Interviewer: What chemical problem does this site on subunit E of a gammaproteobacterial V-type proton ATPase pose?

Designer: Its helices present greasy leucines and isoleucines among charged arginines, so a binder must cover nonpolar surface while accommodating the charges. All structures and binding effects here are predictions, not measurements.

Interviewer: The target sequence is: MNTEQQVETLQSALLARARALADETLARAKHEAERIGAEADTRLRVREESEQASAKQRAERVYRQKVQAAEIKMRAELDQLRWAHVQQVLDALQERLTTLVEDDAVYLPLLKALIARAAQAIEDGDLVAQVNARDYTRLQAHWSTLAAEWVPGKRIVLSPEGEDCSGGALVRNRDNTIRVDNRFEGRLERLADELQRIIVERLFATATPLAMRG

The starting design, a 92-residue minibinder, is: MTNKEIAEIMLKMVEKAEKDPELAGDPEVQFNLKEIKKIAEEALEVDEEEARKKMKKVRKKLMKMSPGGGMGYLLLLFQAFFGDEFEEEEEE

Predicted complex (target, then binder):
Amino acid sequence: MNTEQQVETLQSALLARARALADETLARAKHEAERIGAEADTRLRVREESEQASAKQRAERVYRQKVQAAEIKMRAELDQLRWAHVQQVLDALQERLTTLVEDDAVYLPLLKALIARAAQAIEDGDLVAQVNARDYTRLQAHWSTLAAEWVPGKRIVLSPEGEDCSGGALVRNRDNTIRVDNRFEGRLERLADELQRIIVERLFATATPLAMRG
Amino acid sequence: MTNKEIAEIMLKMVEKAEKDPELAGDPEVQFNLKEIKKIAEEALEVDEEEARKKMKKVRKKLMKMSPGGGMGYLLLLFQAFFGDEFEEEEEE
Repeated sequence: MNTEQQVETLQSALLARARALADETLARAKHEAERIGAEADTRLRVREESEQASAKQRAERVYRQKVQAAEIKMRAELDQLRWAHVQQVLDALQERLTTLVEDDAVYLPLLKALIARAAQAIEDGDLVAQVNARDYTRLQAHWSTLAAEWVPGKRIVLSPEGEDCSGGALVRNRDNTIRVDNRFEGRLERLADELQRIIVERLFATATPLAMRG
Repeated sequence: MTNKEIAEIMLKMVEKAEKDPELAGDPEVQFNLKEIKKIAEEALEVDEEEARKKMKKVRKKLMKMSPGGGMGYLLLLFQAFFGDEFEEEEEE
């Protein structure tokens, strides 16, 4: 090899080495850029999935809360309708009681039984029966005979003071220390829960679908 | 109130219901009224213990009848005037 060939060979080797280093540097930079980009894509995907899961969870909570609120409101509305129907039946019962009082074939035996039972519950021998004005007017003329028949063994007088009631009687001792309220209104008040339970069972039992029974 | 007194009053209520124009045309109601009437009549012929059993049957029969019409009314009258006679105390 002559001197010119040695210089060209050396120059060519240096250029080739410089290009190899440049290519390696570019390859490493490209690989690192791809690695950084892949890591960024992975982190973005995980963040998007987390945000979507969080949004879904929040939406599910809001949905459940709205369903629960609607259920509570619907139950309250059904309860209001139920009570309205119970009151309608109780009002109809009151109207039929006013009709019953006008039928002496039914009412007078009932009044006798209510007064007699109340009188038996009071140990005192001197009693007062308090009835409405209509019954006082009707019974007063024959009360001494009726009292002996209805409440044998006790002195029961008919109070001239009218009771504000549809029918029945309040019976008390003379001193007004013991009272038994067998007025229609008194009995309905004491039996209110039982009557409401029966009305609910009868009115809403027929509304229960047969499919729910099996 | 004795169960015979209850039976007497129930018989009068049933007889009134049998003649009610709204109920007279309903064969199921008329059949049930006749059965209640029979049980109440039987209660008058037995002692108070047996009369009580029969009047419990009347209550059960009223509870099973259709809620419509005047028959629901008869149940409510029974409970309003006689219901506390048939409330059993627990643990008797």

That is the current lead. Every substitution is in the binder, and the partners I name are the target's. In helix 4, alanine 80 to glutamate changes a residue whose backbone hydrogen-bonds to Arg187. Which way does binding move?

Designer: Sharply downward, by prediction, with no reliable bound arrangement. The charge probably sits badly among the target's nearby leucines.

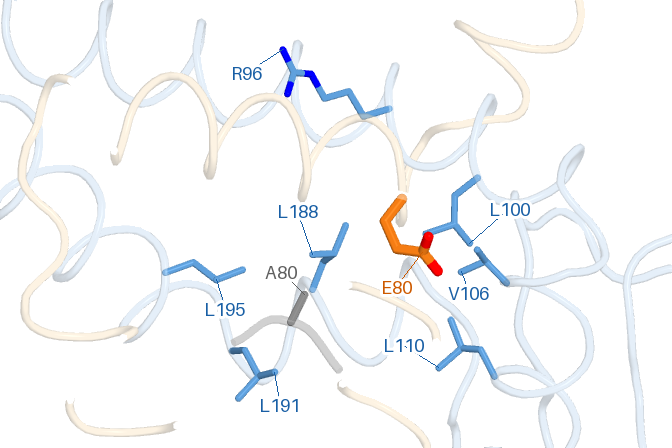
Alanine 80 to glutamate, overlaid on the earlier pose near target Leu188, Leu191 and Leu195, with the old side chain gray, the new orange and the target's residues blue. Dashes in these pictures mark polar contacts in a single prediction; only those that persist from model to model count as bonds in the text.

Interviewer: Methionine 1 to tryptophan alters a loop residue resting against Ala113 and Arg117. Does that weaken the interaction?

Designer: Yes, greatly, in the prediction, and the binder's placement becomes uncertain. The rigid ring may not fit where flexible methionine does.

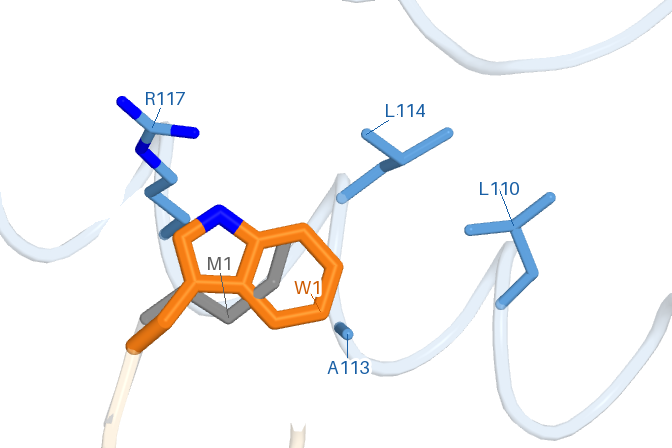
Methionine 1 to tryptophan, beside target Ala113 and Arg117.

Interviewer: Take glutamate 85 to serine with glutamate 87 to lysine. Glu85, in helix 4, salt-bridges Arg117, while the loop's Glu87 lies near like-charged Glu194. How do you rate them?

Designer: Most likely neutral, so the lead stays. Both new residues only graze those partners. Losing an attraction may offset relieving a repulsion, or neither may matter much.

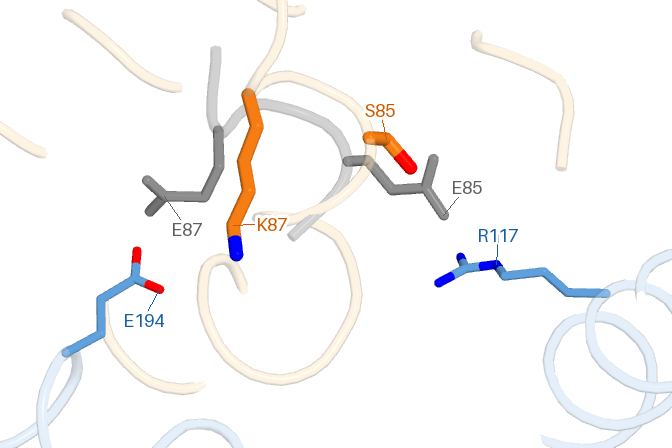
Glutamate 85 to serine and glutamate 87 to lysine, with target Arg117 and Glu194.

Interviewer: Does isoleucine 9 to serine hurt? That helix 1 residue lies against Pro109 and Leu110.

Designer: Yes, predicted binding suffers badly, and no dependable pose emerges. Small, polar serine presumably leaves that nonpolar patch uncovered.

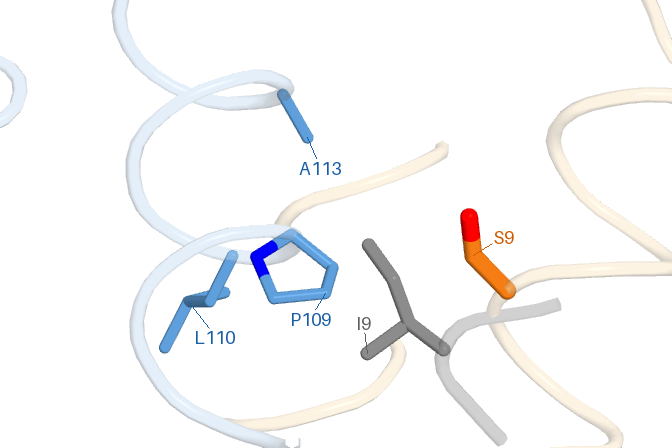
Isoleucine 9 to serine, near target Pro109 and Leu110.

Interviewer: Consider methionine 63 to leucine with proline 67 to valine. Met63, in helix 3, brushes Ile198 and Arg202; the loop's Pro67 meets Arg202 and Thr206. True or false: this variant binds less tightly.

Designer: False; computed binding is roughly equal, and neither is kept. Leu63 skims the target's Arg202 and Val67 still leans on it, suggesting tolerance for similar nonpolar groups.

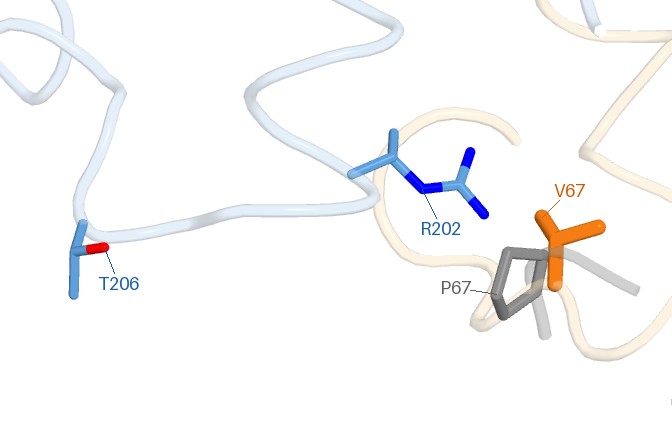
Proline 67 to valine, with target Arg202 and Thr206.

Interviewer: Now methionine 1 to tyrosine, methionine 13 to arginine, serine 66 to tryptophan and leucine 77 to valine. Met1 touches Ala113 and Arg117, Met13 touches Val106, Ser66's backbone bonds to Arg202, and Leu77 meets Leu93 and Leu97. Is binding preserved?

Designer: No, it is predicted to fall steeply, without a credible pose. Added bulk, added charge or shorter reach could each be responsible.

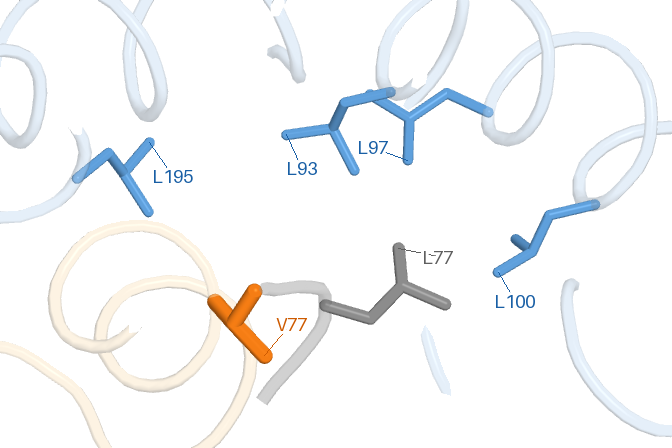
Leucine 77 to valine, overlaid on the earlier pose near target Leu93 and Leu97.

Interviewer: In helix 4, Gln79 contacts Ile198 and Phe82 contacts Leu110. Where do glutamine 79 to asparagine and phenylalanine 82 to tryptophan take binding?

Designer: Far downward in the model, leaving the pose unresolved. Asparagine may fall short or tryptophan may crowd the interface.

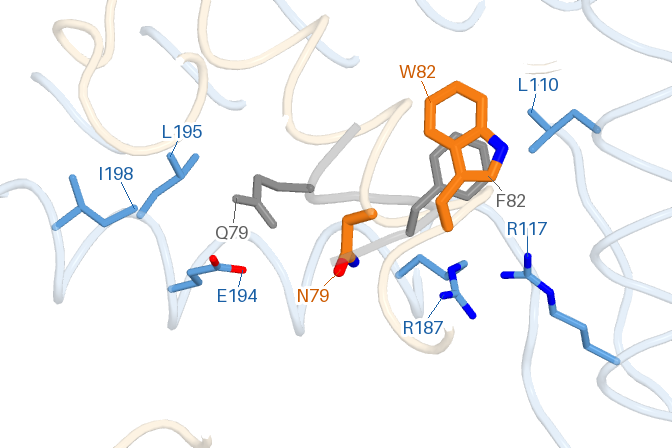
Glutamine 79 to asparagine and phenylalanine 82 to tryptophan, with target Ile198 and Leu110.

Interviewer: Leu76, also in helix 4, nestles against Leu93 and Ile199. Does leucine 76 to asparagine loosen the interaction?

Designer: Yes, severely, by prediction, and the binder finds no convincing position. An amide probably gives up water there without gaining hydrogen-bond partners.

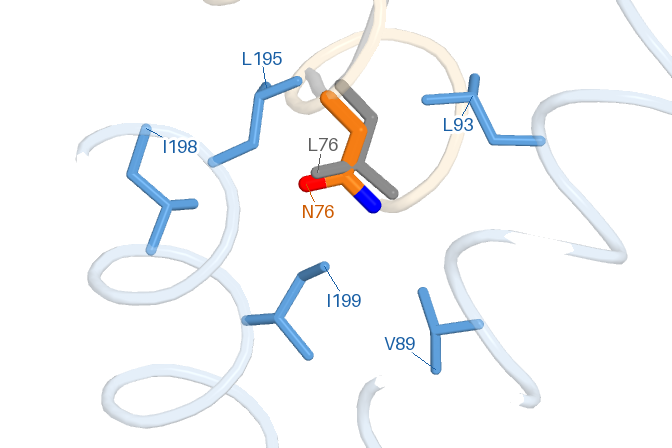
Leucine 76 to asparagine, overlaid on the earlier pose near target Leu93 and Ile199.

Interviewer: Rate tyrosine 73 to glutamate, leucine 75 to glutamine, glutamine 79 to tyrosine and phenylalanine 81 to tryptophan together. Tyr73 touches Arg96; Leu75, Ile198 and Arg202; Gln79, Ile198; and Phe81, Leu97, Leu110 and Phe184, with a backbone bond to Arg187.

Designer: Very harmful, most likely, with no trustworthy pose. Helix 4's contact face becomes more polar at one end and bulkier at the other, and either could disrupt it.

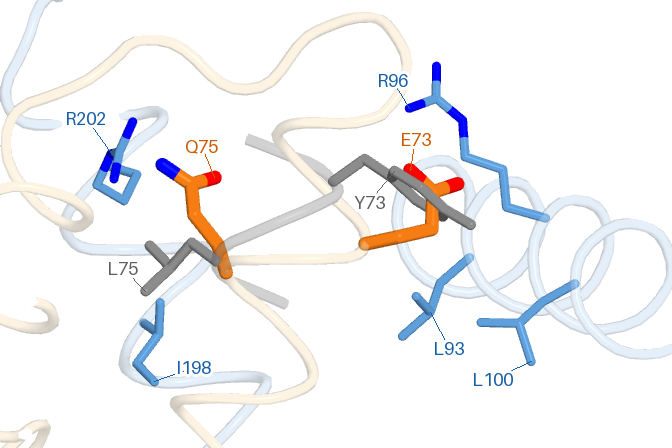
Tyrosine 73 to glutamate and leucine 75 to glutamine, overlaid on the earlier pose near target Arg96, Ile198 and Arg202.

Interviewer: Do leucine 62 to phenylalanine and leucine 77 to glycine hurt? Leu62's backbone, in helix 3, bonds to Arg202, and Leu77 covers Leu93 and Leu97.

Designer: Yes, heavily, in the prediction, and docking is uncertain. Glycine removes a packing side chain and tends to destabilize helices, though phenylalanine may contribute.

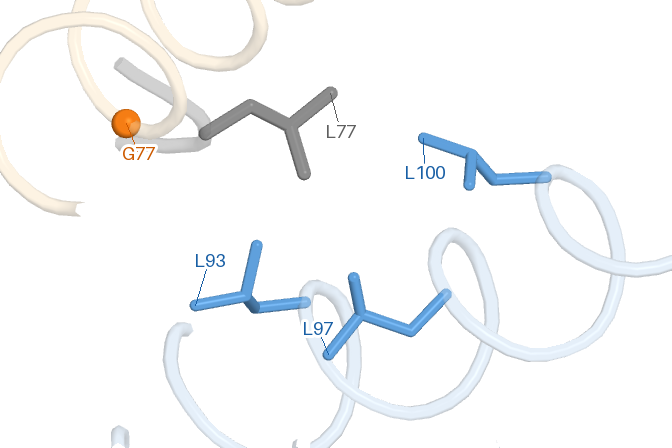
Leucine 77 to glycine, overlaid on the earlier pose near target Leu93, Leu97 and Leu100.

Interviewer: Combine methionine 1 to tryptophan, isoleucine 9 to valine, glycine 70 to alanine and leucine 76 to asparagine. The loop's Gly70 grazes Arg96; the others have the contacts already described. True or false: binding is less tight.

Designer: True, modelled binding is far weaker, with no settled pose. Trp1 and Asn76 are each damaging alone, so this says little about the other two.

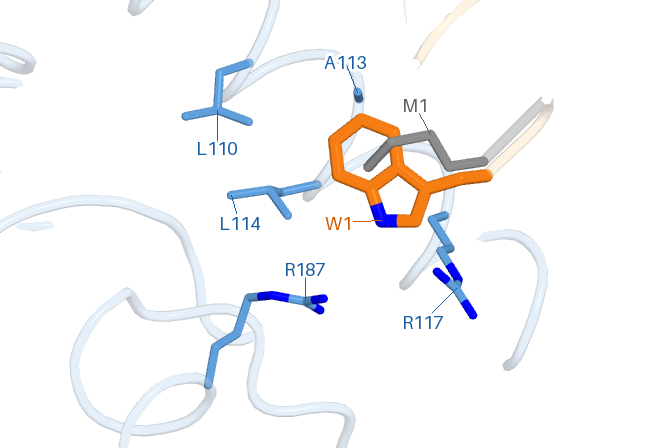
Methionine 1 to tryptophan, overlaid on the earlier pose near target Ala113 and Arg117.

Interviewer: Neither Glu49 in helix 3 nor the loop's Gly68 keeps a target contact. Does binding survive glutamate 49 to lysine with glycine 68 to aspartate?

Designer: It is predicted to improve, making this the current lead. Asp68 hydrogen-bonds to the target's His85 and touches Leu203, while the binder's Pro67 gains Ile199 and its Phe81 gains Leu114. Lys49 makes no lasting contact, so loop anchoring is the likelier explanation, though neither substitution appears alone.

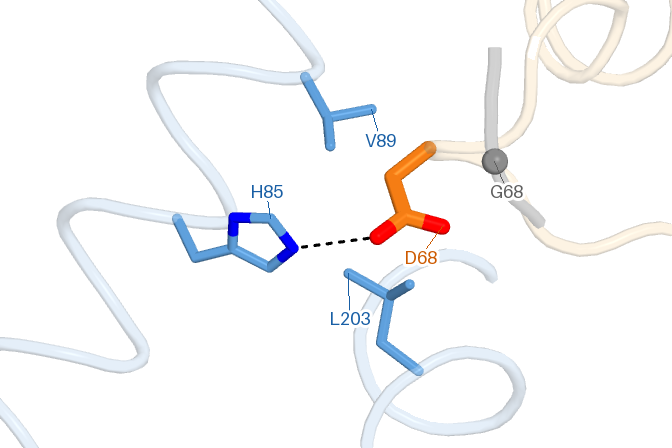
Glycine 68 to aspartate, with the old binder overlaid on the new pose near target His85 and Leu203.

Interviewer: Ala80 offers just its backbone bond to Arg187. Which direction for alanine 80 to leucine?

Designer: Upward, by prediction, and it becomes the current lead. Leu80 keeps that bond and reaches the target's Leu97, Arg187 and Leu188. It probably fills a greasy space that alanine leaves open and glutamate suits poorly.

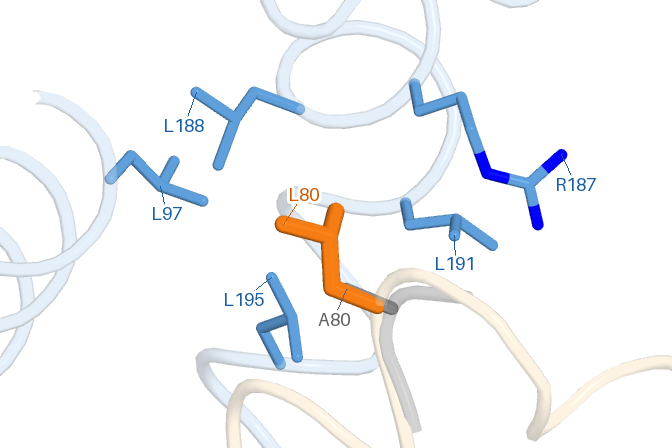
Alanine 80 to leucine, among target Leu97, Arg187 and Leu188.

Interviewer: Take proline 67 to isoleucine, aspartate 68 to glutamine, tyrosine 73 to tryptophan and leucine 80 to phenylalanine. Pro67 meets Ile199, Arg202 and Leu203, Asp68 bonds to His85, Tyr73 touches Arg96, and Leu80 has its new contacts. Is the interaction weakened?

Designer: Yes, computed binding weakens, so the lead stands. Ile67 and Trp73 keep their partners and Phe80 adds the target's Phe184, but Gln68 loses the His85 bond. That loss or crowding by the rings could explain it.

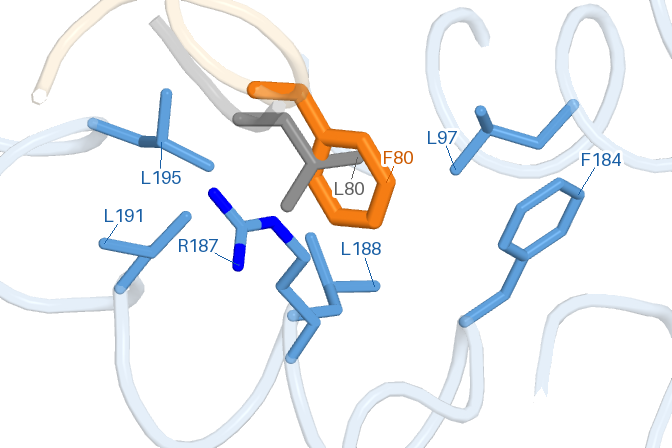
Leucine 80 to phenylalanine, near target Leu97, Phe184 and Leu188.

Interviewer: How do methionine 13 to leucine, tyrosine 73 to phenylalanine, leucine 76 to glutamine and glutamine 79 to leucine rate? The originals touch Val106, Arg96, Leu93 with Ile199, and Ile198, respectively.

Designer: Strongly harmful, most likely. Leu13, Phe73 and Leu79 retain their partners, but Gln76 loses the target's Ile199, and the binder's Leu77 slips off Leu97 and Leu100. An amide at 76 is again a suspect.

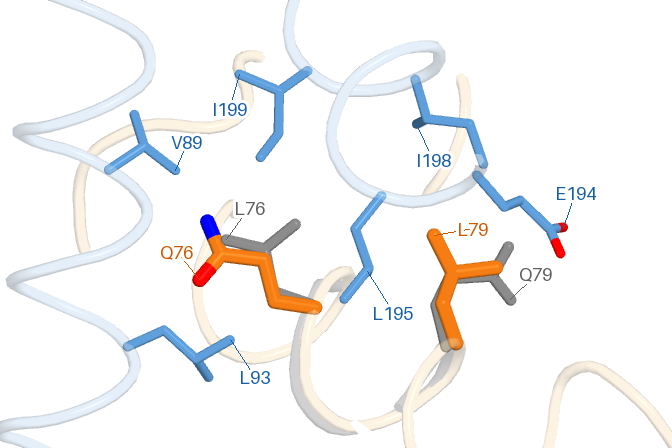
Leucine 76 to glutamine and glutamine 79 to leucine, with target Leu93, Ile198 and Ile199.

Interviewer: Does glutamate 41 to lysine with leucine 80 to valine hurt? Glu41, in helix 2, has no stable partner; Leu80 sits against Leu97, Arg187 and Leu188.

Designer: Yes, predicted binding declines. Lys41 stays off the target. Val80 keeps the backbone bond but trades those packing partners for the target's Leu195, probably because it is too short.

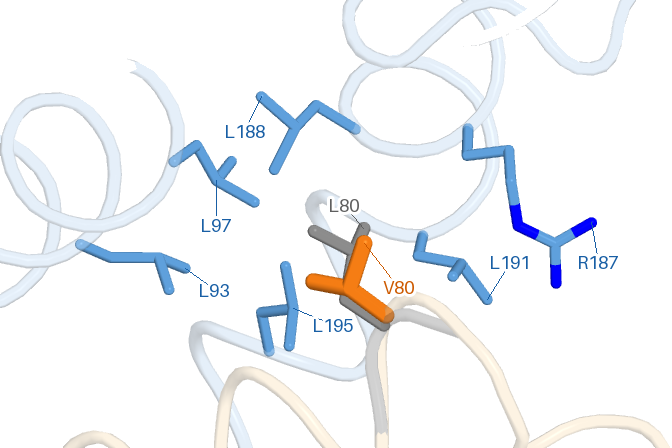
Leucine 80 to valine, near target Leu97, Leu188 and Leu195.

Interviewer: Consider isoleucine 9 to valine, glutamine 79 to leucine, leucine 80 to valine and aspartate 84 to serine. The first three touch the partners already named, and Asp84, in helix 4, salt-bridges Arg117 and Arg187. True or false: this binds less tightly.

Designer: True, much less, by prediction. Val9 merely brushes the target's Val106, Val80 shifts to Leu195 and Ile198, and Leu79 and Ser84 disengage. Lost packing and lost salt bridges plausibly compound.

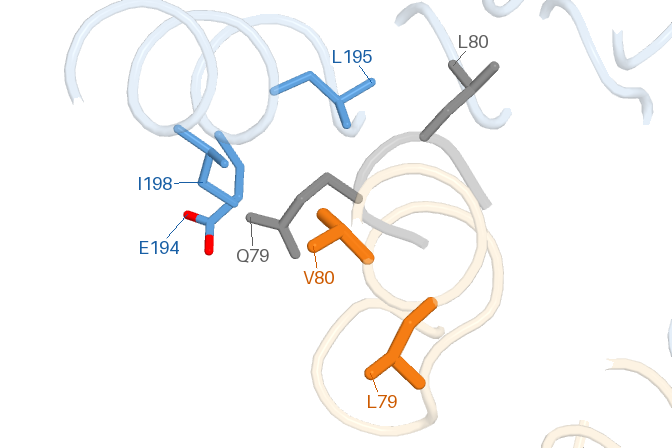
Leucine 80 to valine and glutamine 79 to leucine, with the old binder overlaid on the new pose near target Leu195 and Ile198.

Interviewer: Take alanine 40 to leucine, lysine 60 to arginine, glycine 70 to proline and glutamate 91 to aspartate. Gly70 grazes Arg96; the rest, in helix 2, helix 3 and the tail, have no persistent partners. Is binding preserved?

Designer: Preserved and improved, in the prediction, so this becomes the current lead. None of the four holds a target contact, although the binder's Phe81 gains a backbone bond to Arg187. Proline might stiffen the loop, but the contacts don't explain the improvement.

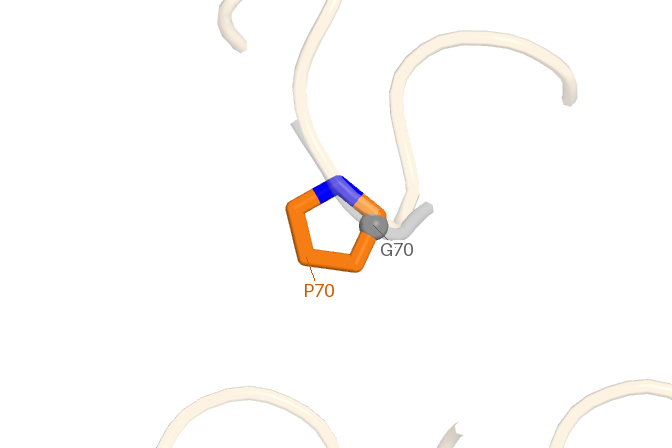
Glycine 70 to proline, with no target residue close enough to draw.

Interviewer: Which design is best overall?

Designer: That one, predicted to bind far better than the start, with a confidently modelled interface. It carries Leu40, Lys49, Arg60, Asp68, Pro70, Leu80 and Asp91.

Its sequence is: MTNKEIAEIMLKMVEKAEKDPELAGDPEVQFNLKEIKKILEEALEVDEKEARKKMKKVRRKLMKMSPDGPMGYLLLLFQLFFGDEFEEEEDE

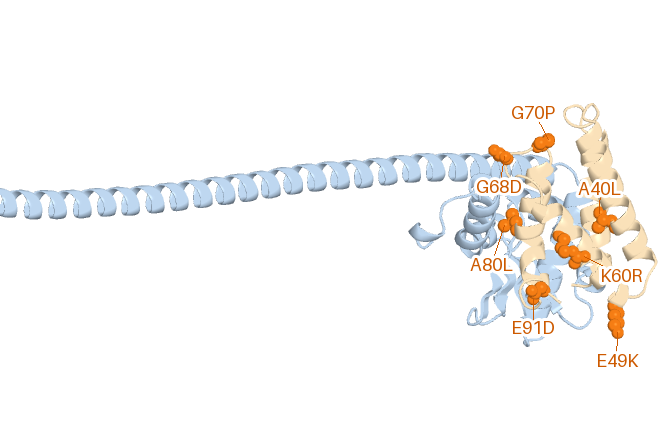
The whole final complex, with the target pale blue, the binder pale orange and side chains differing from the start as orange spheres.

Interviewer: What does this target want from a binder?

Designer: The predictions favor a nonpolar face on helix 4: leucines at binder positions 76, 77 and 80 and phenylalanines at 81 and 82, covering the target's Leu93, Leu97, Leu110, Leu188 and Ile199. The binder's Ile9 and Met1 extend that cover. Around it, they favor aspartate at 68 for the target's His85 and at 84 for Arg117 and Arg187, though neither is isolated by a variant. They disfavor polar side chains at binder positions 9 and 76, charge at 80 and tryptophan at 1. Less certainly, they argue against shrinking Leu77 or Leu80, or enlarging the interface's aromatic rings.